# Sequence changes in a minibinder against a Chryseobacterium GLPGLI family protein

The target is a GLPGLI family protein from Chryseobacterium.

Target sequence: MKNFTLIPVLILNSFLYSQQKIEIRIKRIIEFEKSYVFKFKNLKTRKVDYFFSYKKDTCDSGAKICKGKKYVIVMSEFTIPHQNDGNTYLMQIDDFTLPSDYKLYYSDNVKGLYVCK

Starting binder, the first baseline: MPKIRSAYLLLTPNGERLALVLVTEEGELLIYPVDSEEEAERIAREYNFDVEYFLYGPNGPKRRKRPAQ

Computed backbone of the complex, before any changes:
Amino acid sequence: MKNFTLIPVLILNSFLYSQQKIEIRIKRIIEFEKSYVFKFKNLKTRKVDYFFSYKKDTCDSGAKICKGKKYVIVMSEFTIPHQNDGNTYLMQIDDFTLPSDYKLYYSDNVKGLYVCK
Amino acid sequence: MPKIRSAYLLLTPNGERLALVLVTEEGELLIYPVDSEEEAERIAREYNFDVEYFLYGPNGPKRRKRPAQ
Repeated sequence: MKNFTLIPVLILNSFLYSQQKIEIRIKRIIEFEKSYVFKFKNLKTRKVDYFFSYKKDTCDSGAKICKGKKYVIVMSEFTIPHQNDGNTYLMQIDDFTLPSDYKLYYSDNVKGLYVCK
Repeated sequence: MPKIRSAYLLLTPNGERLALVLVTEEGELLIYPVDSEEEAERIAREYNFDVEYFLYGPNGPKRRKRPAQ
């Protein structure tokens, strides 16, 4: 008895997500002149990194970000057009210099000190 | 003033996040929150650079033309 099932090859590349919802814990909130910088732990990967928001941005409504609390944040790594040119870049936002071996992220759903609804 | 080799204006897909990024010859990225494209262009002109516009999306920045006036 011969049963041949033709299974189409799935293109797994469609499952690569460049920006995702990430569950995090806020470790530190640092206020600068025009921005807030947040030290956070990714609860899935355990990696600690930074993201930022601008003070001029506002939400109509949202949950206030507090140290030690958990949030679901939509974020992606902050990059520039020439970041992979072999040079090492020291990143600075306002008076915040990103420490070595940390990445900087930005988030579409954080405005000021709030996770926007 | 530090010596600048590049100046980029980064926009979100919805156009709300305006950040001027200056790349220095010493290898620093200076990220400035700006209130407008005009502010970004004014700052870049102090360094004799025209701002290059990029749409900053999930796949990183993509070059685009300067927005129409």

All structures and effects described here are model predictions, untested by experiment.

## Asparagine in place of Gly27, lysine in place of Ile31

Together, these binder changes are predicted to weaken binding. In the baseline, both positions make backbone hydrogen bonds to a target strand, and Ile31 rests against target Phe78 and Ile93. The new design cannot be placed reliably. Burying a charged lysine among nonpolar residues is a plausible cause, though neither change is tested alone.

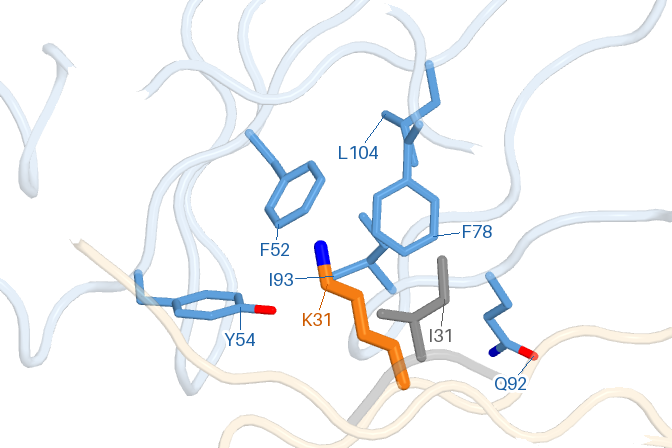
Lysine (orange) in place of Ile31 (gray), overlaid on the baseline pose, with target residues including Phe78 and Ile93 in blue. Here and below, any dashes link polar atoms that lie close in one sampled model; the text goes by what most predictions agree on, which may be fewer bonds.

## Serine in place of Tyr56

With serine, predicted affinity is about the same, and the baseline stands. The tyrosine hydrogen-bonds to the target backbone from Glu77 to Thr79 and contacts target Phe78, Thr79 and Tyr106. Serine retains only the Tyr106 contact, suggesting that the ring contributes little overall.

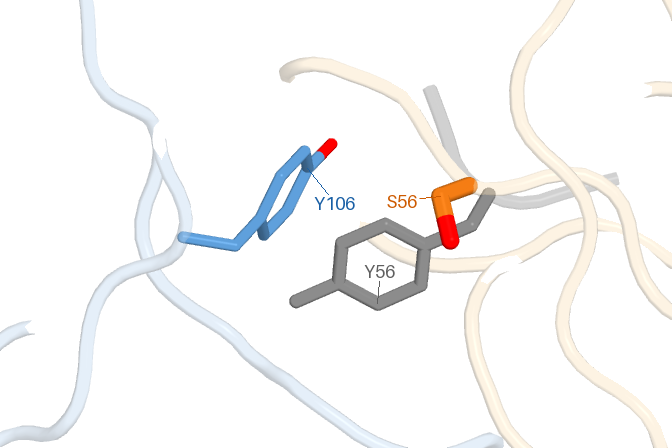
Serine in place of Tyr56, beside target Tyr106.

## Glutamate in place of Val34

Glutamate here is expected to reduce affinity and is not kept. The binder's loop valine only grazes target Lys56. An acid might seem a good partner for that lysine, but no dependable pose emerges, and the contacts leave the loss unexplained.

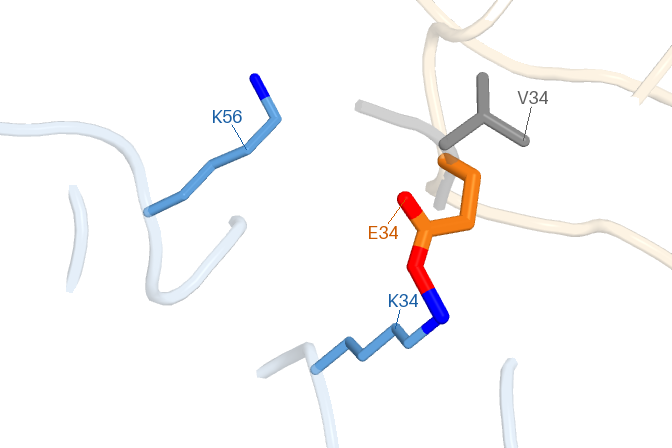
Glutamate in place of Val34, with target Lys34 and Lys56.

## Aspartate in place of Glu39

Predicted affinity is lower with aspartate, so glutamate stays. Glu39, on the binder's helix, just reaches target Lys34. A shorter acid may fall out of range of that positive charge, although the new complex is too uncertain to show this.

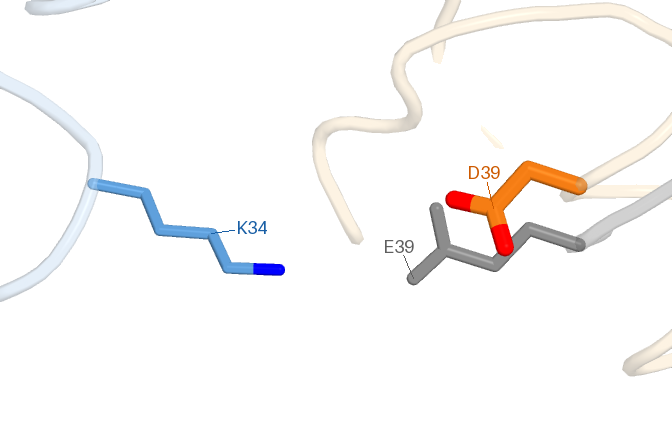
Aspartate in place of Glu39, with target Lys34.

## Arginine in place of Tyr8, aspartate in place of Tyr56

This pair is predicted to weaken binding and is dropped. Tyr8, on the binder's first strand, lies against target Pro81 and hydrogen-bonds to His82, while binder Tyr56 meets the same target loop. Without both rings, the design has no well-defined placement, and the cost cannot be assigned to either change.

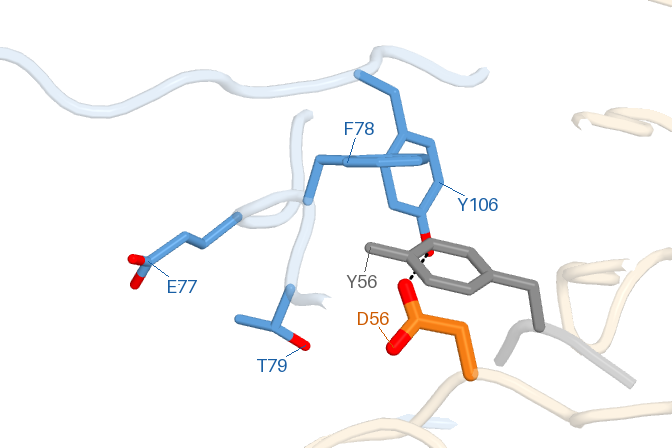
Aspartate in place of Tyr56, with target Glu77, Phe78, Thr79 and Tyr106.

## Aspartate in place of Asn14, asparagine in place of Gly27

This pair is predicted to strengthen binding and enters the baseline. Binder Asn27 keeps the backbone hydrogen bond to target Leu90 and adds packing against Tyr89, which glycine has no side chain to supply. Binder position 14, previously without a steady partner, now brings a like charge near target Asp57. Elsewhere, binder Arg17 gains contact with Asp57, and Tyr56 loses its bond to target Glu77. The added packing may outweigh the repulsion, but neither change can be credited alone.

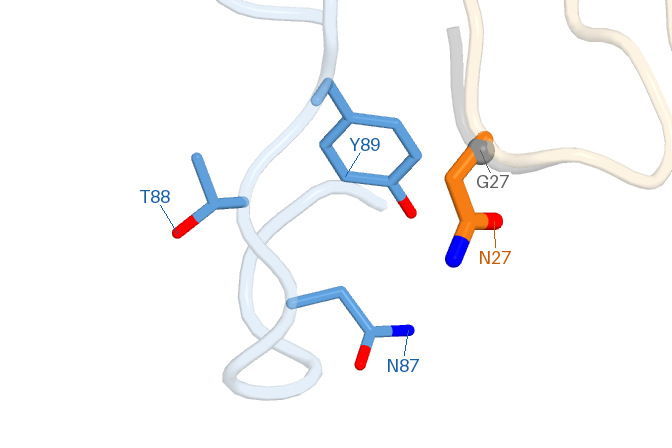
Asparagine in place of Gly27, with target Asn87, Thr88 and Tyr89.

## Tryptophan in place of Arg17, phenylalanine in place of Tyr56

These loop changes leave predicted affinity essentially unchanged, and neither is adopted. Arg17's salt bridge to target Asp57 and packing against Tyr54 disappear, as does the bond from binder Arg5 to target Tyr89. Neither new ring finds a lasting partner. Binder Leu18 gains contact with target Phe78 and Tyr106, which may compensate.

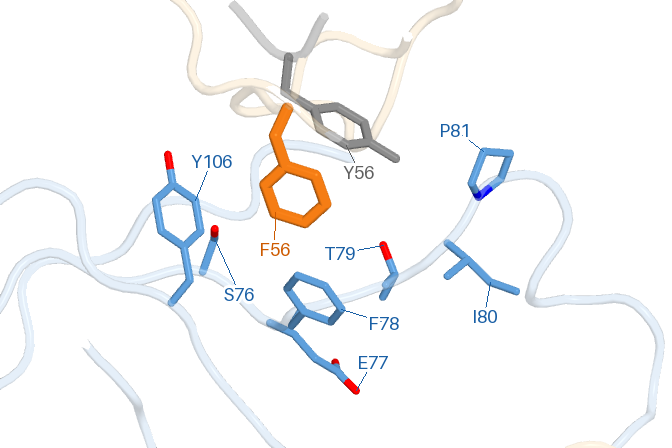
Phenylalanine in place of Tyr56, with target Ser76 through Pro81 and Tyr106.

## Aspartate in place of Tyr56

On its own, this change is expected to enhance affinity, and it is carried forward. Tyr56 by now only brushes target Thr79 and Ile80, whereas aspartate hydrogen-bonds to target Tyr106. Binder Leu18 and Ala19 settle against target Phe78, and Leu18 also against Tyr106, though Arg17 loses packing with target Asp57. The earlier loss alongside Arg8 may therefore stem from removing Tyr8, but the baselines differ.

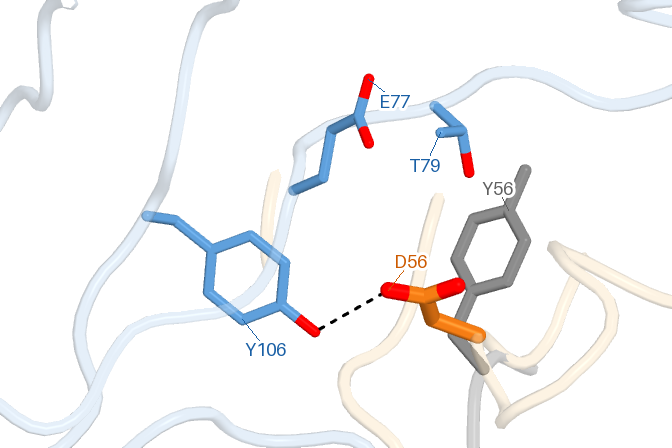
Aspartate in place of Tyr56, with target Glu77, Thr79 and Tyr106.

## Proline in place of Val51

Predicted affinity is much higher with proline, and this design becomes the baseline. Neither residue touches the target consistently, so the effect appears indirect. Binder Thr12 gains contact with target Tyr54 and Tyr106, and binder Pro13 with Tyr106, while binder Leu18 and Phe54 give up packing. Proline restricts backbone rotation and may hold its loop in a shape that seats the binder better.

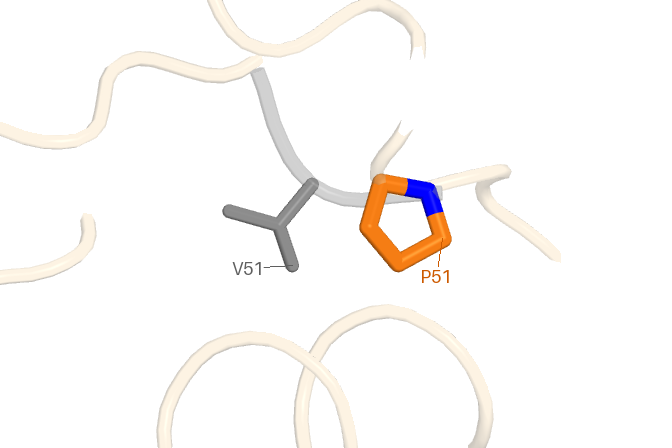
Proline in place of Val51, with no target residue near enough to show.

## Isoleucine in place of Tyr8, valine in place of Asp14

These changes are predicted to weaken binding sharply and are discarded. Ile8 still meets target Ile80 but loses Pro81 and the hydrogen bond to His82. In the baseline, Asp14 hydrogen-bonds to target Tyr106 and forms a salt bridge with Lys111; valine merely touches target Asp108, and binder Arg17 now sits near the like-charged Lys111. Lost polar partners at either site could be responsible.

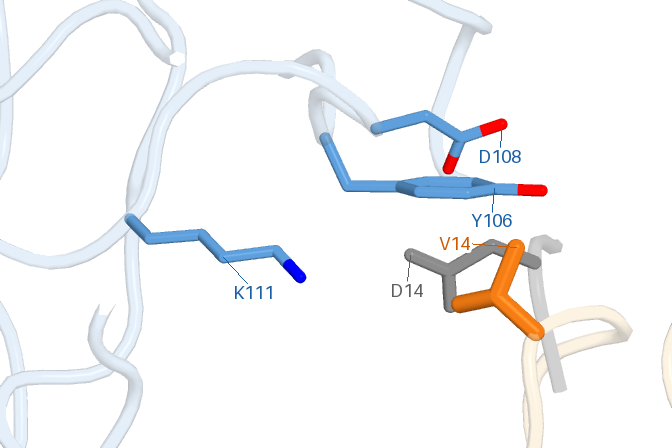
Valine in place of Asp14, with target Tyr106, Asp108 and Lys111.

## Phenylalanine in place of Ile31

Phenylalanine is expected to reduce affinity, so isoleucine remains. The ring keeps contact with target Phe78, Met91 and Ile93 and also reaches Phe52 and Leu104. However, the backbone hydrogen bond to target Asp94 is lost, along with some packing by binder Ala19 and Pro33. The extra bulk may disturb the pairing between binder and target strands.

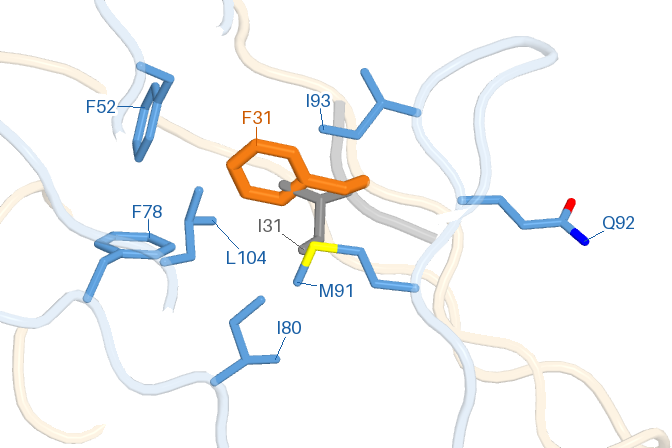
Phenylalanine in place of Ile31, among target Phe52, Phe78, Met91, Ile93 and Leu104.

## Valine in place of Glu28

Valine makes little difference to predicted affinity, and the baseline is retained. Glu28, on the binder's third strand, only skims target Tyr89 and Leu90. Valine suits a strand and packs against Leu90, but that contact seems to add little.

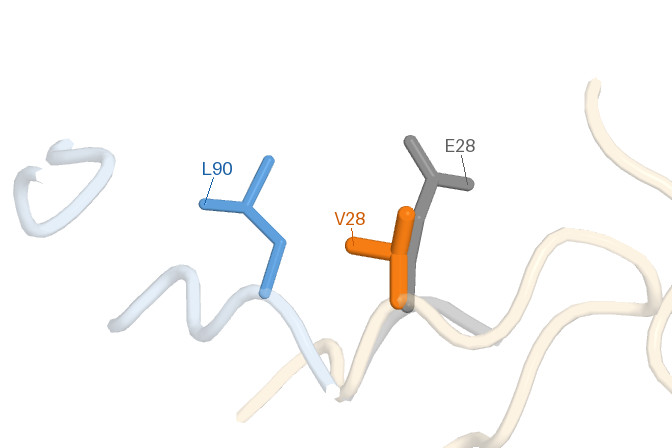
Valine in place of Glu28, beside target Leu90.

## Methionine in place of Asn27, proline in place of Gly57

Predicted affinity is lower for this design, which is set aside. Met27 preserves asparagine's contacts and adds target Asn87, while Pro57 loses glycine's faint contact with target Pro81. Binder Asp35 gains a salt bridge to target Lys56, but binder Ile31, Tyr32 and Pro33 each lose packing. Either change could be loosening that stretch.

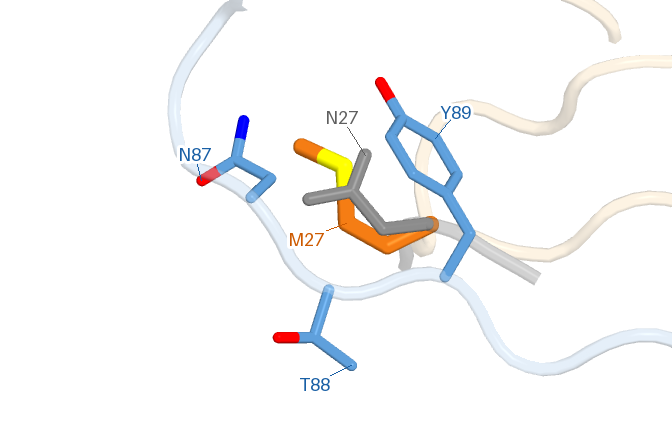
Methionine in place of Asn27, with target Asn87, Thr88 and Tyr89.

## Threonine in place of Asn27

Threonine is predicted to weaken binding, and asparagine stays. Both touch target Tyr89 and bond to the Leu90 backbone, so the local contacts offer no explanation. Farther away, binder Ala19, Ile31 and Pro58 lose contact with target Phe78, Met91 and Pro81, respectively, perhaps reflecting a poorer overall fit.

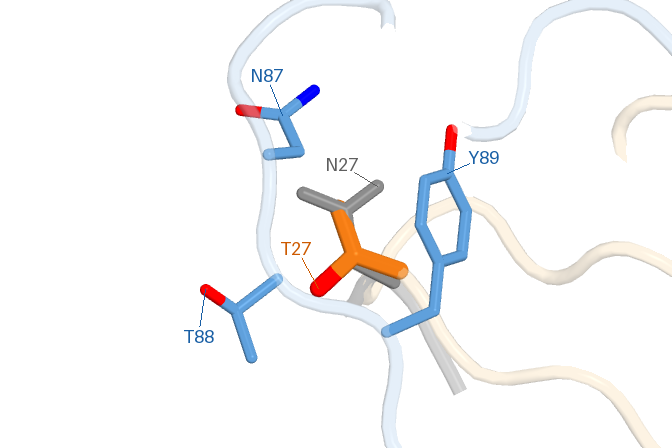
Threonine in place of Asn27, with target Asn87, Thr88 and Tyr89.

## Tyrosine in place of Leu29, tryptophan in place of Ile31

These third-strand changes are expected to reduce affinity greatly and are not kept. Both positions retain their backbone hydrogen bonds, and Tyr29 adds a bond to the backbone of target Pro81. Trp31 trades target Met91 for Ile80 and Leu104, while binder Pro58 leaves Pro81. The contacts hardly explain so large a loss; crowding by the larger rings is one possibility.

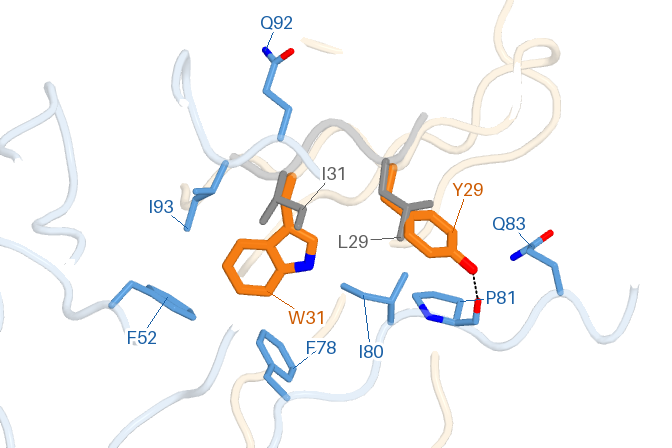
Tyrosine in place of Leu29 and tryptophan in place of Ile31, with target residues including Phe78, Ile80, Pro81 and Ile93.

## Aspartate in place of Glu28

The shorter acid lowers predicted affinity, leaving the baseline as it is. Asp28 touches target Leu90, but neighboring Asn27 loses its backbone hydrogen bond to that residue, and binder Tyr32 parts from target Asp94. Aspartate favors strands less than glutamate or valine does, which may explain why it is the one to fare poorly here.

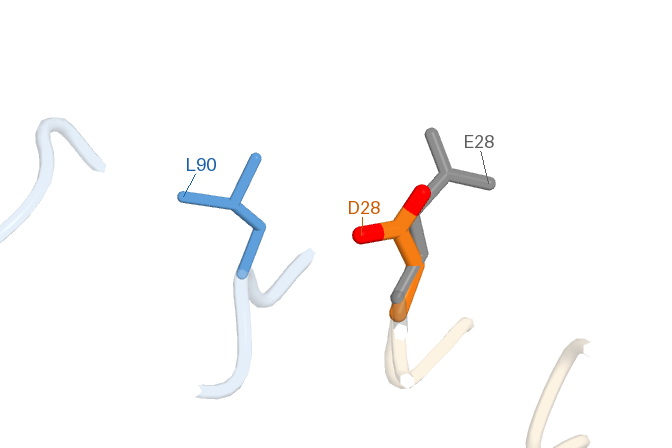
Aspartate in place of Glu28, beside target Leu90.

## Proline in place of Arg17

Proline in this loop is predicted to weaken binding severely and is rejected. Arginine's packing against target Tyr54, Lys56 and Asp57, and its salt bridge to Asp57, give way to a backbone hydrogen bond with Lys56. The binder shifts, and its Thr12 and Pro13 lose target Tyr106. Since the Trp17 design tolerates losing the salt bridge, proline's backbone constraint is the likelier cause.

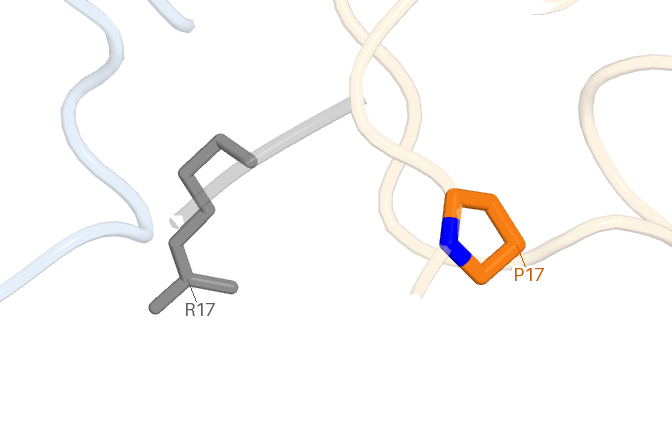
Proline in place of Arg17, with the old binder overlaid on the new pose and no target residue near enough to show.

## Tyrosine in place of Pro13

Tyrosine is expected to reduce affinity, so proline is retained. Where Pro13 touches only target Tyr106, the ring also reaches Tyr54, Ser107 and Asp108 and hydrogen-bonds to the backbone of Ser107 and Val110. Yet binder Asp14 loses its hydrogen bond and packing with Tyr106, which may cost more than the new contacts return.

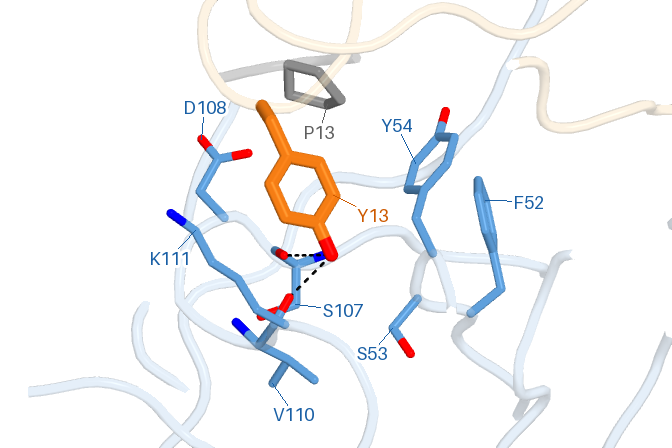
Tyrosine in place of Pro13, with target residues including Tyr54, Ser107, Asp108 and Val110.

## The resulting design and what the predictions favor

The best design has aspartate in place of Asn14, asparagine in place of Gly27, proline in place of Val51 and aspartate in place of Tyr56. Its predicted affinity is far higher than that of the starting binder, and its interface is modelled with confidence.

Final sequence: MPKIRSAYLLLTPDGERLALVLVTEENELLIYPVDSEEEAERIAREYNFDPEYFLDGPNGPKRRKRPAQ

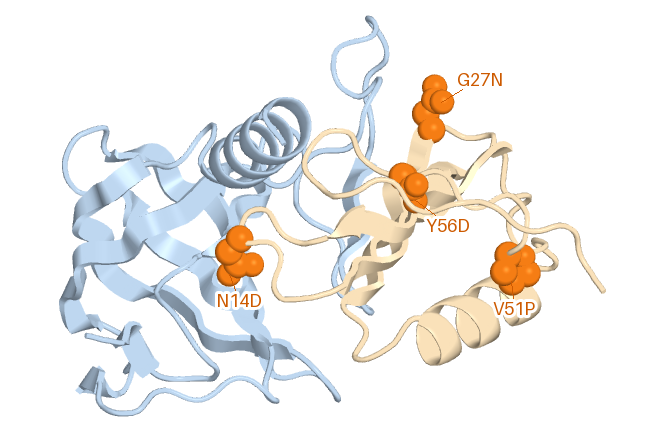
The final complex, with the target pale blue, the binder pale orange and the side chains that differ from the start as orange spheres.

The predictions favor a binder whose third strand pairs with the target backbone at Leu90, Gln92 and Asp94. Medium-sized aliphatic side chains at binder positions 21, 29 and 31 cover the target's nonpolar patch of Phe78, Ile80, Met91 and Ile93. Asparagine is preferred to threonine at binder position 27, beside target Tyr89, while position 28 accepts glutamate or valine.

Around this core, the favored binder keeps Tyr8 against target Pro81 and His82, and presents Thr12, Pro13 and Asp14 to target Tyr106. Complementary charges line the edge: binder Asp14 meets target Lys111, binder Arg17 meets target Asp57, and binder Asp35 and Glu39 meet target Lys34. Pro51 and Asp56 are also favored in the binder, although neither has a steady target contact in the final model.

The predictions disfavor larger rings in the core, and probably a charge at binder position 31, as well as tyrosine at 13, proline at 17, glutamate at 34 and aspartate at 28 or 39. Across these designs, preserving the strand pairing and the neighboring loop contacts appears to matter more for predicted affinity than extending a side chain to touch more of the target.